# Binder design against lipid A biosynthesis acyltransferase

The target is lipid A biosynthesis acyltransferase from unclassified Candidatus Eisenbacteria.

Target sequence: MGGGAARIAGPALGAGGPGVRPDHAAQTLLVRALFAAVRSQPWPRSLAAGERLGDLVHRLGIRRRVAEANLALAFPEAAPQRRAAILARHYRELGRVAVEYARLPELARAAEGEVVTEVRGREHLLALRGRGVILLSGHYGNFELVGSHLARMNPVDFVVKPQSNRGVDALIGRLRAAAGVGSIPLGAGLRRAFEALRAGHWLAMVADQDARAAGVFVPFMGRPASTPTGPAELSLRSGAPIVMGFVTRLDDGRVRLDVDAPLVPAEARTPATVRELTARHTARLEASVRRCPEMWFWLHRRWKTSPPAGAERRT

Starting minibinder: YQFLMSLMAFLFFMLIFPIPIKAAIEVFRTMLQMYNDDDDDDDDDKLDEDEIKEIEKAFEKFLKKDNK

Backbone model:
């Protein structure tokens, strides 16, 4: 039998047994239709439509309780009105990101000043061209646009988690490839990730979602958060620095890219140095989230996993 | 992201093409169920029953408010 979800989620659609799920095929067609419509319109109109779609998702309350709880945890001193304003702007940004995927190749390759107004901290990456680098961000605006834009400076490979809807996964993968970046599947890819770093490629990753029992607990927004160790492990094992990059939405709909100074790994890879480097890159993400909170993906239960007893923050 | 992309694509289609309200509601319910049934997402991110009911009510209200 195919995946268990197919038998439960759509008995009429999955009754024929394993194979391509018809509901995934329908989703893929809808996404393709959205992308075709976006590509057929002037960009300002497409971006405005994205904003309206984001506002509608907000009105529907998609994951609103999760986002409100997260914002209350992260900004306990902010007025509820301020937290609500952040959330409204975040949903709108999600809509912008959705339509940007339709034109990812052309937006990523646009001349400086047309889509990306500037790259602050560009010098941190110029010194590292031809050397393995871990480009790390969060689910922070359109991080794929950021990584794809940087491909003009050096070969870039994205570390990607395969998705169950293979049609949408393939569609996004083709857009990534057309933007000039490679893809390394997360489950297949430790050796390939090291090979890319050794070849002097920049390896684009995110590591800001709950990592359950396998993660390490580091501070994030004043609370311990279970955090993936993949970027720190790769950095410590390869010697490649971690360079954080963050995209900020500007008032006119264009974006700015901020690139931080490199995080250089310790020489020895130990549980302590893995945790320390993870805490360092998470602190950089936190600074960016505090500066522009609407850019970060609040719809994920970031603090779901609690620290084990005796690992609580108070000590 | 995959669910939000699919949802936005559906909502975009709804805004462009007239669809009977009953059909639109049934497709929307199916999309929410599909999201919860996919194996590739963290179980912590699934929608619970109360969330689904609230979202469905909001969608019905939206359709009736915009249907003239």
């Amino acid at each position: 039998m195919g995946g268990g979800a197919a038998r439960i989620a759509g008995p009429a659609l999955g009754a024929g047994g394993p194979g391509v799920r018809p509901d995934h095929a329908a989703q893929t067609l809808l996404v393709r239709a959205l992308f075709a419509a976006v590509r057929s319109q002037p960009w300002p109109r497409s971006l405005a439509a994205g904003e309206r779609l984001g506002d509608l998702v907000h009105r529907l309350g998609i994951r609103r309780r999760v986002a409100e709880a997260n914002l209350a945890l992260a900004f306990p001193e902010a007025a509820p009105q301020r937290r609500a304003a952040i959330l409204a702007r975040h949903y709108r940004e999600l809509g912008r990101v959705a339509v940007e995927y339709a034109r990812l190749p052309e937006l990523a390759r646009a001349a400086e000043g047309e889509v990306v107004t500037e790259v602050r901290g560009r010098e941190h990456l110029l010194a590292l061209r031809g050397r393995g680098v871990i480009l790390l961000s969060g689910h922070y605006g359109n991080f794929e646009l950021v990584g794809s834009h940087l491909a003009r400076m050096n070969p870039v490979d994205f570390v990607v988690k395969p998705q169950s809807n293979r049609g949408v996964d393939a569609l996004i993968g083709r857009l990534r490839a057309a933007a000039g970046v490679g893809s390394i599947p997360l489950g297949a890819g430790l050796r390939r990730a090291f090979e890319a770093l050794r070849a002097g490629h920049w390896l684009a990753m995110v590591a800001d979602q709950d990592a359950r029992a396998a993660g390490v607990f580091v501070p994030f927004m004043g609370r311990p958060a279970s955090t993936p160790t993949g970027p720190a492990e790769l950095s410590l094992r390869s010697g490649a620095p971690i360079v954080m990059g963050f995209v900020t939405r500007l008032d006119d709909g264009r974006v700015r890219l901020d690139v931080d100074a490199p995080l250089v790994p310790a020489e020895a890879r130990t549980p302590a140095t893995v945790r320390e480097l993870t805490a360092r890159h998470t602190a950089r993400l936190e600074a960016s989230v505090r500066r522009c909170p609407e850019m970060w993906f609040w719809l994920h239960r970031r603090w779901k996993t609690s620290p084990p007893a005796g690992a609580e923050r108070r000590t | 992201y995959q669910f939000l992309m699919s949802l936005m694509a559906f909502l975009f289609f709804m805004l462009i093409f007239p669809i009977p309200i009953k059909a639109a509601i049934e497709v929307f319910r199916t999309m929410l169920q599909m999201y919860n049934d996919d194996d590739d997402d963290d179980d912590d991110d699934k929608l619970d029953e109360d969330e689904i009911k609230e979202i469905e009510k909001a969608f019905e209200k939206f359709l009736k408010k915009d249907n003239k």

All structures and binding effects here are computed, not measured.

## L4M/M8L/F13E/F59V

Benchmarked against the starting design, the L4M/M8L/F13E/F59V mutant ranks lower for predicted binding and is set aside. Originally, binder Leu4 rests on target Phe297, Met8 on Leu53, Val57, Leu94 and Gly95, Phe13 on Leu30, and Phe59 on Leu60. The mutant has no reliable pose. Placing charge beside a leucine may be costly, but no single replacement can be blamed.

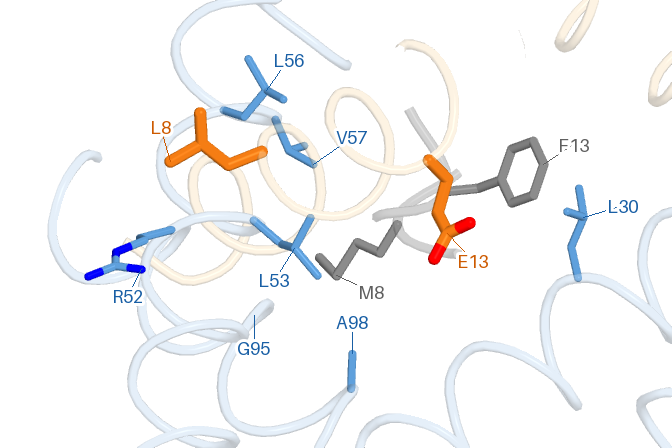
M8L and F13E overlaid on the earlier pose, with old side chains gray, new ones orange, and target residues including Leu30, Leu53 and Val57 blue. The close-ups each come from a single predicted structure, whose polar contacts are dashed; the description keeps to bonds found in a majority of the models.

## F10Y/F28M/D48W

The binder is changed by F10Y/F28M/D48W, and the predicted result is impaired binding, so the starting design stays. Beforehand, binder Phe28 lies against target Leu60, Phe10 grazes Leu30, and Asp48 has no lasting target contact. The mutant cannot be placed with confidence, leaving the cause unresolved.

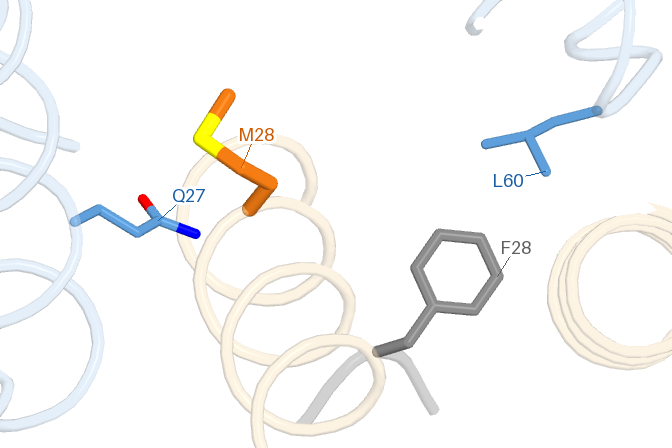
F28M overlaid on the earlier pose, with target Gln27 and Leu60.

## S6T

Following S6T, the complex shows essentially unchanged predicted binding, and Ser6 is retained. Both serine and threonine sit against target Gln27, while binder Leu7 gains contact with Val57. The added methyl group appears to fit without offering a clear benefit.

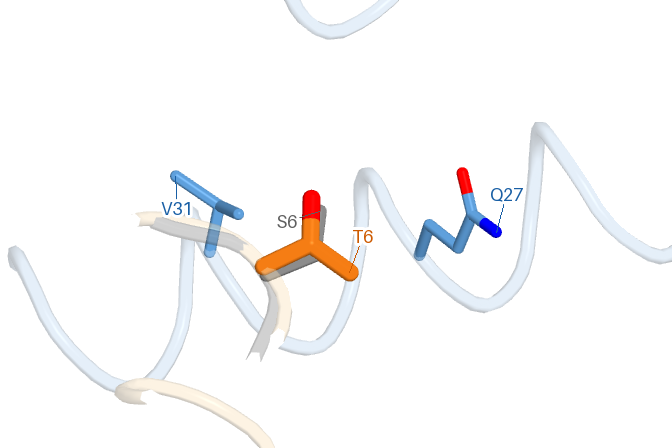
S6T with target Gln27 and Val31.

## F12L/L15D/D42A

Engineered into the working design, F12L/L15D/D42A greatly loosens predicted binding and is dropped. Binder Phe12 normally covers target Leu34, Ala37 and Leu53, Leu15 brushes Leu53, and Asp42 forms a salt bridge with Arg212. No dependable pose emerges for the mutant. Shrinking a hydrophobic anchor, putting charge near a leucine and removing an ion pair could each contribute.

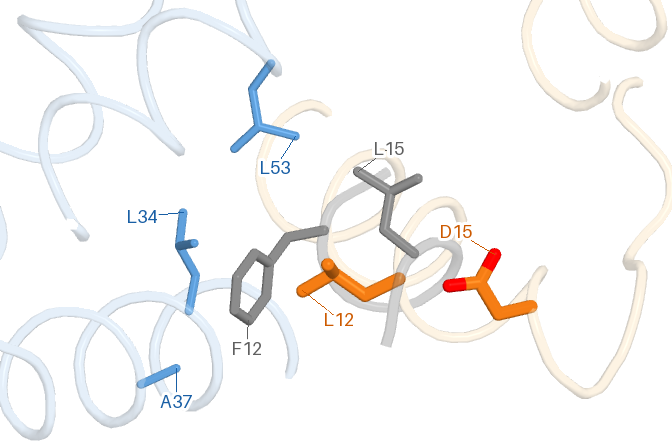
F12L and L15D overlaid on the earlier pose, with target Leu34, Ala37 and Leu53.

## A58N

The sequence containing A58N is predicted to bind more tightly and becomes the working design. Binder Ala58 simply rests on target Leu60. Asparagine keeps that contact and hydrogen-bonds to the Leu60 backbone, while binder Glu54 gains a salt bridge with Arg64. The likely lesson is that even a hydrophobic residue offers polar backbone atoms that a short amide can use.

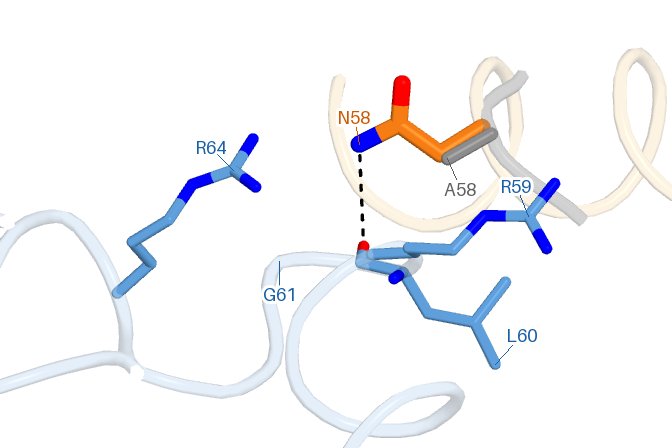
A58N with target Arg59, Leu60, Gly61 and Arg64.

## Q2G

With Q2G, the modelled complex seems more loosely bound, so Gln2 stays. The binder's glutamine lies against target Gln163 and Val168, whereas glycine only skims Gln163. Lost packing probably matters, and glycine's flexibility may also unsettle the start of the first helix.

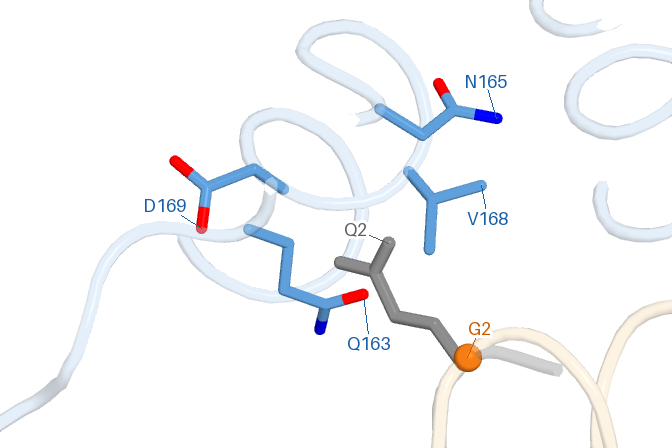
Q2G with target Gln163, Asn165, Val168 and Asp169.

## Y1M

Compared with the working design, the Y1M mutant ranks higher for predicted binding and is carried forward. Binder Tyr1 leans on target Phe297, while methionine only lightly touches Leu94. Elsewhere, binder Met5 gains Ile172 and Met34 gains His24. The new residue's own contact hardly explains the improvement; a flexible side chain may let the binder settle better.

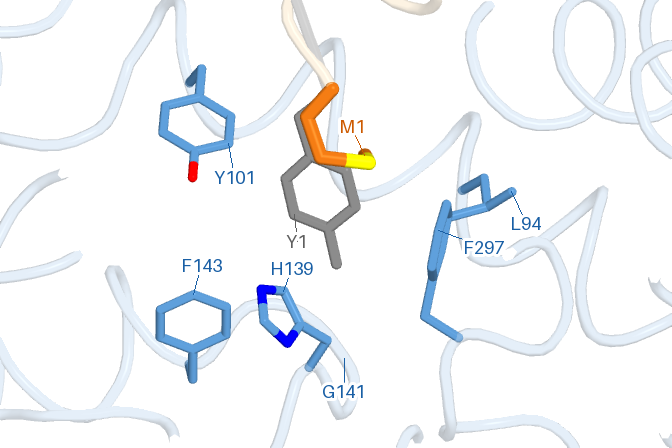
Y1M with target residues including Leu94, Tyr101 and Phe297.

## D45E

The binder is changed by D45E, and weaker binding is predicted, so Asp45 is kept. Both acids form a salt bridge with target Arg63 and hydrogen-bond to it through their backbone. Glutamate, however, loses the hydrogen bond to His300, and binder Met34 loses contact with His24. Side-chain length seems to matter here even when charge is conserved.

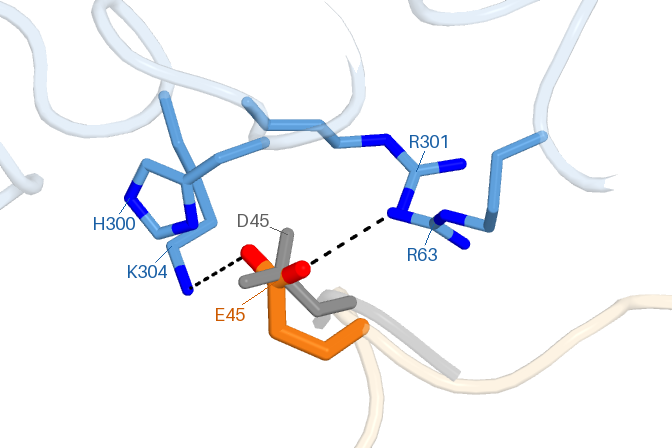
D45E with target Arg63, His300, Arg301 and Lys304.

## M5I/M34N/L47Y/F62W

Following M5I/M34N/L47Y/F62W, the complex shows improved predicted binding, and all four replacements enter the working design. Binder Ile5 keeps methionine's contacts with target Val31, Phe35 and Tyr101, exchanging Ile172 for Ala98. Asn34 trades packing against Asp23, His24 and Gln27 for a hydrogen bond to Asp23. Tyr47 lies against Ile62 and Arg63, where leucine only grazed Arg63, and Trp62 stays on Leu56.

An amide suits a polar patch, and a ring offers broad packing, but the credit cannot be divided. The gain comes despite binder Phe28 losing contact with target Leu60.

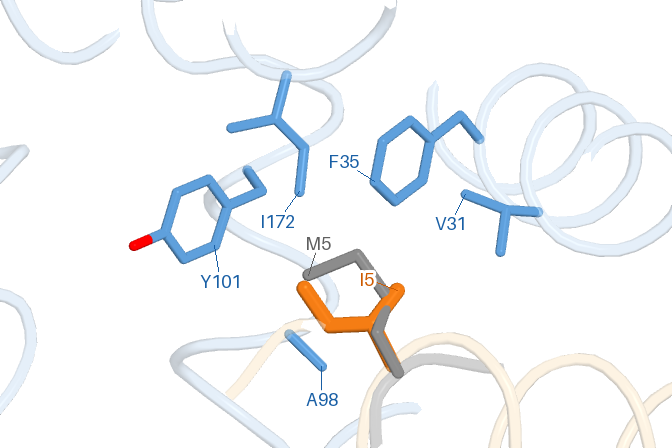
M5I with target Val31, Phe35, Ala98, Tyr101 and Ile172.

## L7I/A23I/Y35H

Introduced into the working design, L7I/A23I/Y35H tightens predicted binding and is adopted. Binder Leu7 rests on target Ile62, whereas Ile7 only brushes Val57 and Ile62. Positions 23 and 35 make no persistent target contact before or after. Binder Leu4 gains Leu299 and Asp42 regains packing on Arg212, but other contacts disappear. The contacts offer no clear explanation, and the effect may be indirect.

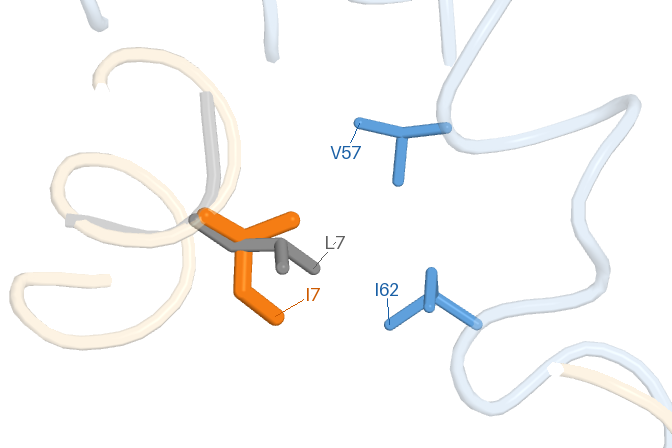
L7I with target Val57 and Ile62.

## F13Y/K46H/Y47F

The sequence containing F13Y/K46H/Y47F is expected to bind about as tightly as the working design, which stays in place. Binder Tyr13 preserves contact with target Leu30, and Phe47 preserves those with Ile62 and Arg63. His46 loses lysine's backbone hydrogen bond to Arg63 and just reaches Arg301. The rings may matter more than their hydroxyls, although opposing effects could cancel.

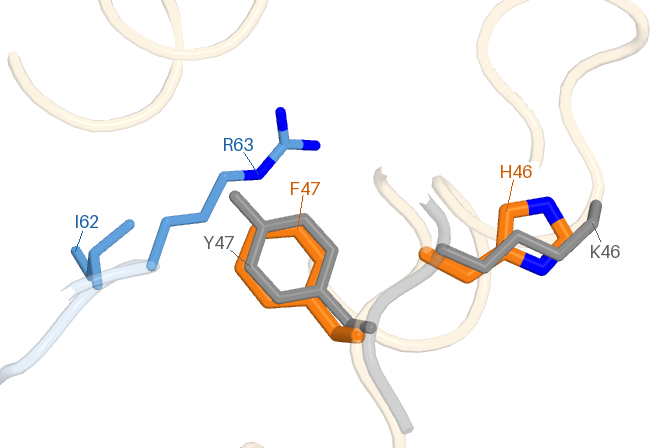
Y47F and K46H with target Ile62 and Arg63.

## F3I

With F3I, the predicted complex seems much more loosely bound, and Phe3 is retained. This binder phenylalanine only grazes target Gln27, and isoleucine makes no lasting contact. Elsewhere, binder Met8 loses Ala98, Met31 loses Gln27, and Asp38 switches its hydrogen bond from His24 to Ser164. Such a large penalty from a marginal contact suggests that the ring supports the binder's shape or placement.

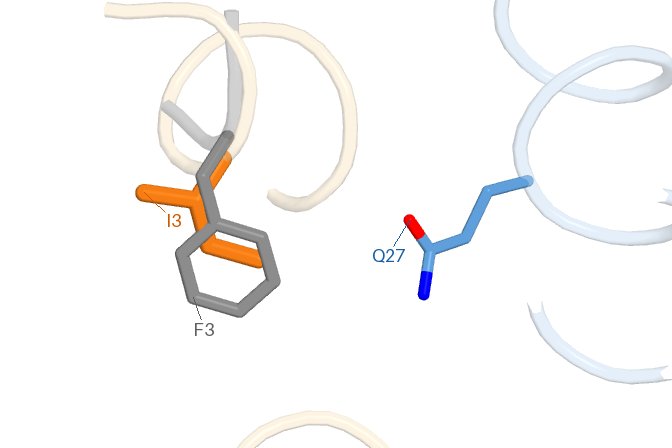
F3I with target Gln27.

## F3L/L11A/D44S/E51M

Against the working design, the F3L/L11A/D44S/E51M mutant ranks far lower for predicted binding and is discarded. Binder Leu3 loses the light touch on target Gln27. Ala11 only skims the surface where leucine packed against Leu56 and Leu60. Ser44 gives up contact with Lys304 and a backbone hydrogen bond to Arg301. Met51 lies against Ile62 and Arg63 but lacks glutamate's salt bridge and hydrogen bond to Arg63. Any of these losses could matter, including the repeated removal of Phe3.

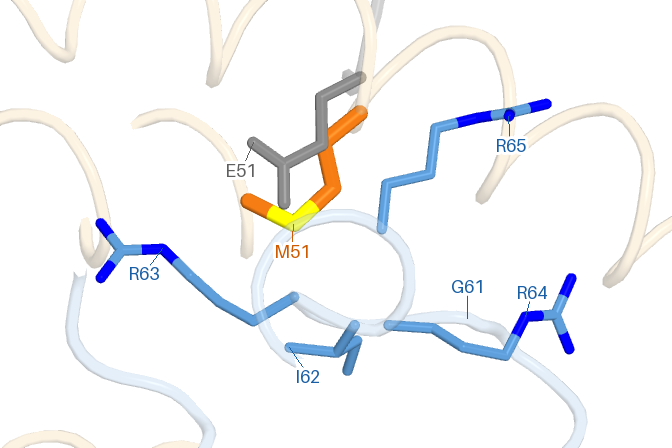
E51M with target residues including Ile62, Arg63 and Arg65.

## Q2K

The binder is changed by Q2K, and a large impairment of binding is predicted, so Gln2 stays. Lysine keeps the contacts with target Gln163, Val168 and Ile172 and turns a hydrogen bond with Asp169 into a salt bridge. It also approaches the positive Arg176, while binder Asp42 loses its salt bridge with Arg212. Repulsion may outweigh the new ion pair. Together with Q2G, this suggests a preference for a side chain that packs without adding positive charge.

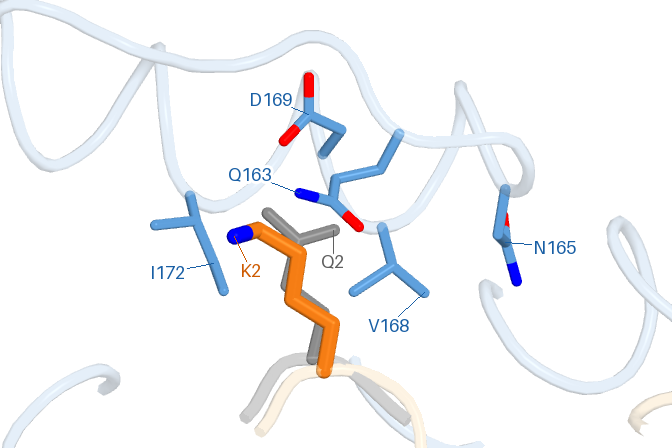
Q2K with target Gln163, Val168, Asp169 and Ile172.

## I5F/A9V/N34H/F59I

Following I5F/A9V/N34H/F59I, predicted binding is greatly impaired, and the mutant is rejected. Binder Phe5 exchanges target Tyr101 for Leu34, while Val9 keeps alanine's contacts with Leu30, Val31 and Leu34. His34 loses the hydrogen bond to Asp23, and Ile59 remains on Leu60. Binder Met1 moves from Leu94, Val97 and Ala98, where it had settled, to Phe297. Extra bulk at positions 5 and 9 may shift the helix, though neither is tested alone.

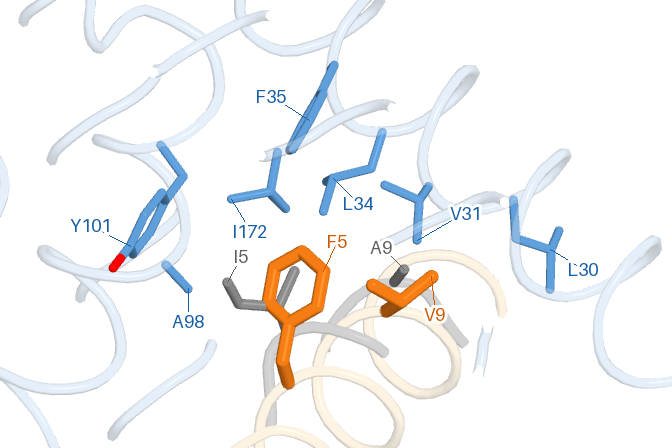
I5F and A9V with target residues including Leu30, Val31, Leu34 and Phe35.

## L11E

Built into the working design, L11E loosens predicted binding, so Leu11 remains. Glutamate still lies against target Leu56 and Leu60 and adds a hydrogen bond to the Val57 backbone. Binder Glu51, meanwhile, loses its salt bridge and hydrogen bond to Arg63. The new bond probably cannot repay the cost of stripping water from a carboxylate among leucines.

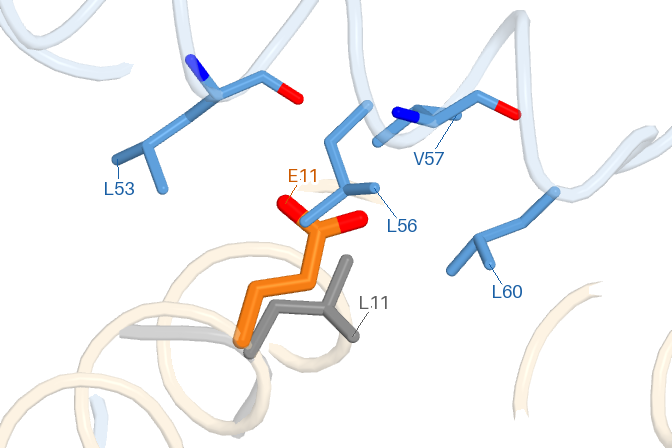
L11E with target Leu53, Leu56, Val57 and Leu60.

## D42E

The sequence containing D42E is predicted to bind with much the same tightness, and Asp42 is kept. Either acid packs against target Arg212 and forms a salt bridge with it. Glutamate avoids the like charge of target Asp210, but binder Asp44 now approaches it, perhaps merely relocating the repulsion.

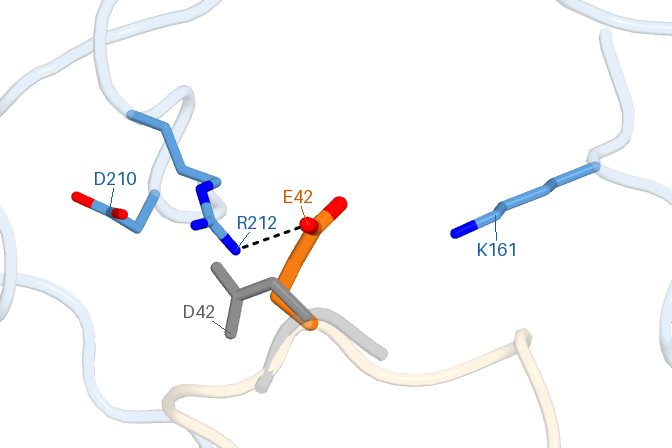
D42E with target Lys161, Asp210 and Arg212.

## The final design

The best design carries Y1M/M5I/L7I/A23I/M34N/Y35H/L47Y/A58N/F62W. It has a confidently modelled interface and far better predicted binding than the starting design.

Final sequence: MQFLISIMAFLFFMLIFPIPIKIAIEVFRTMLQNHNDDDDDDDDDKYDEDEIKEIEKNFEKWLKKDNK

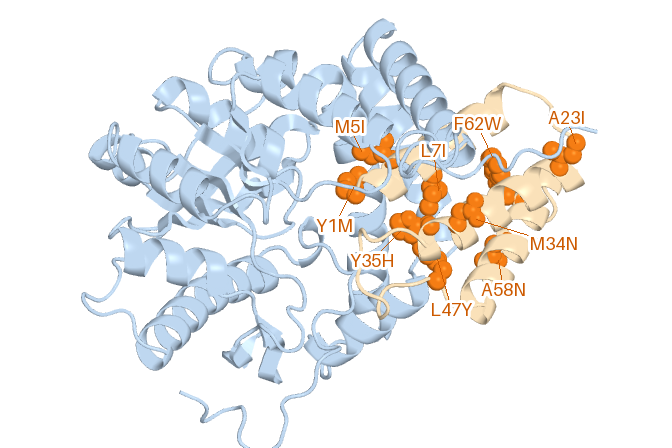
The final complex, with the target pale blue, the binder pale orange, and side chains that differ from the start as orange spheres.

## What this target wants from a binder

The predictions favor a hydrophobic first helix. Binder Met1, Leu4, Ile5, Met8, Ala9, Leu11 and Phe12 cover a target surface that includes Val31, Leu34, Phe35, Leu53, Leu56, Leu94, Ala98 and Phe297. Position 1 does better with methionine than tyrosine, and position 3 favors phenylalanine despite its slight contact. In the third helix, binder Phe59 and Trp62 extend the packing over target Leu60 and Leu56.

Around this core, the models favor neutral amides: binder Gln2 beside target Asp169, Asn58 at the Leu60 backbone and, less certainly, Asn34 at Asp23. Acids meet the target's arginines, with binder Asp38 at Arg21, Asp42 at Arg212, Glu51 at Arg63, and Glu54 at Arg64 and Arg65. Position 42 accepts either acid, while position 45 prefers aspartate, which reaches target His300. An aromatic ring at position 47 fits against target Ile62 and Arg63.

The predictions argue against glycine or lysine at binder position 2, isoleucine at 3, and glutamate at 11 or 45. Enlarging positions 5 and 9 or shrinking 11 and 12 also looks risky, although that evidence comes only from combined replacements.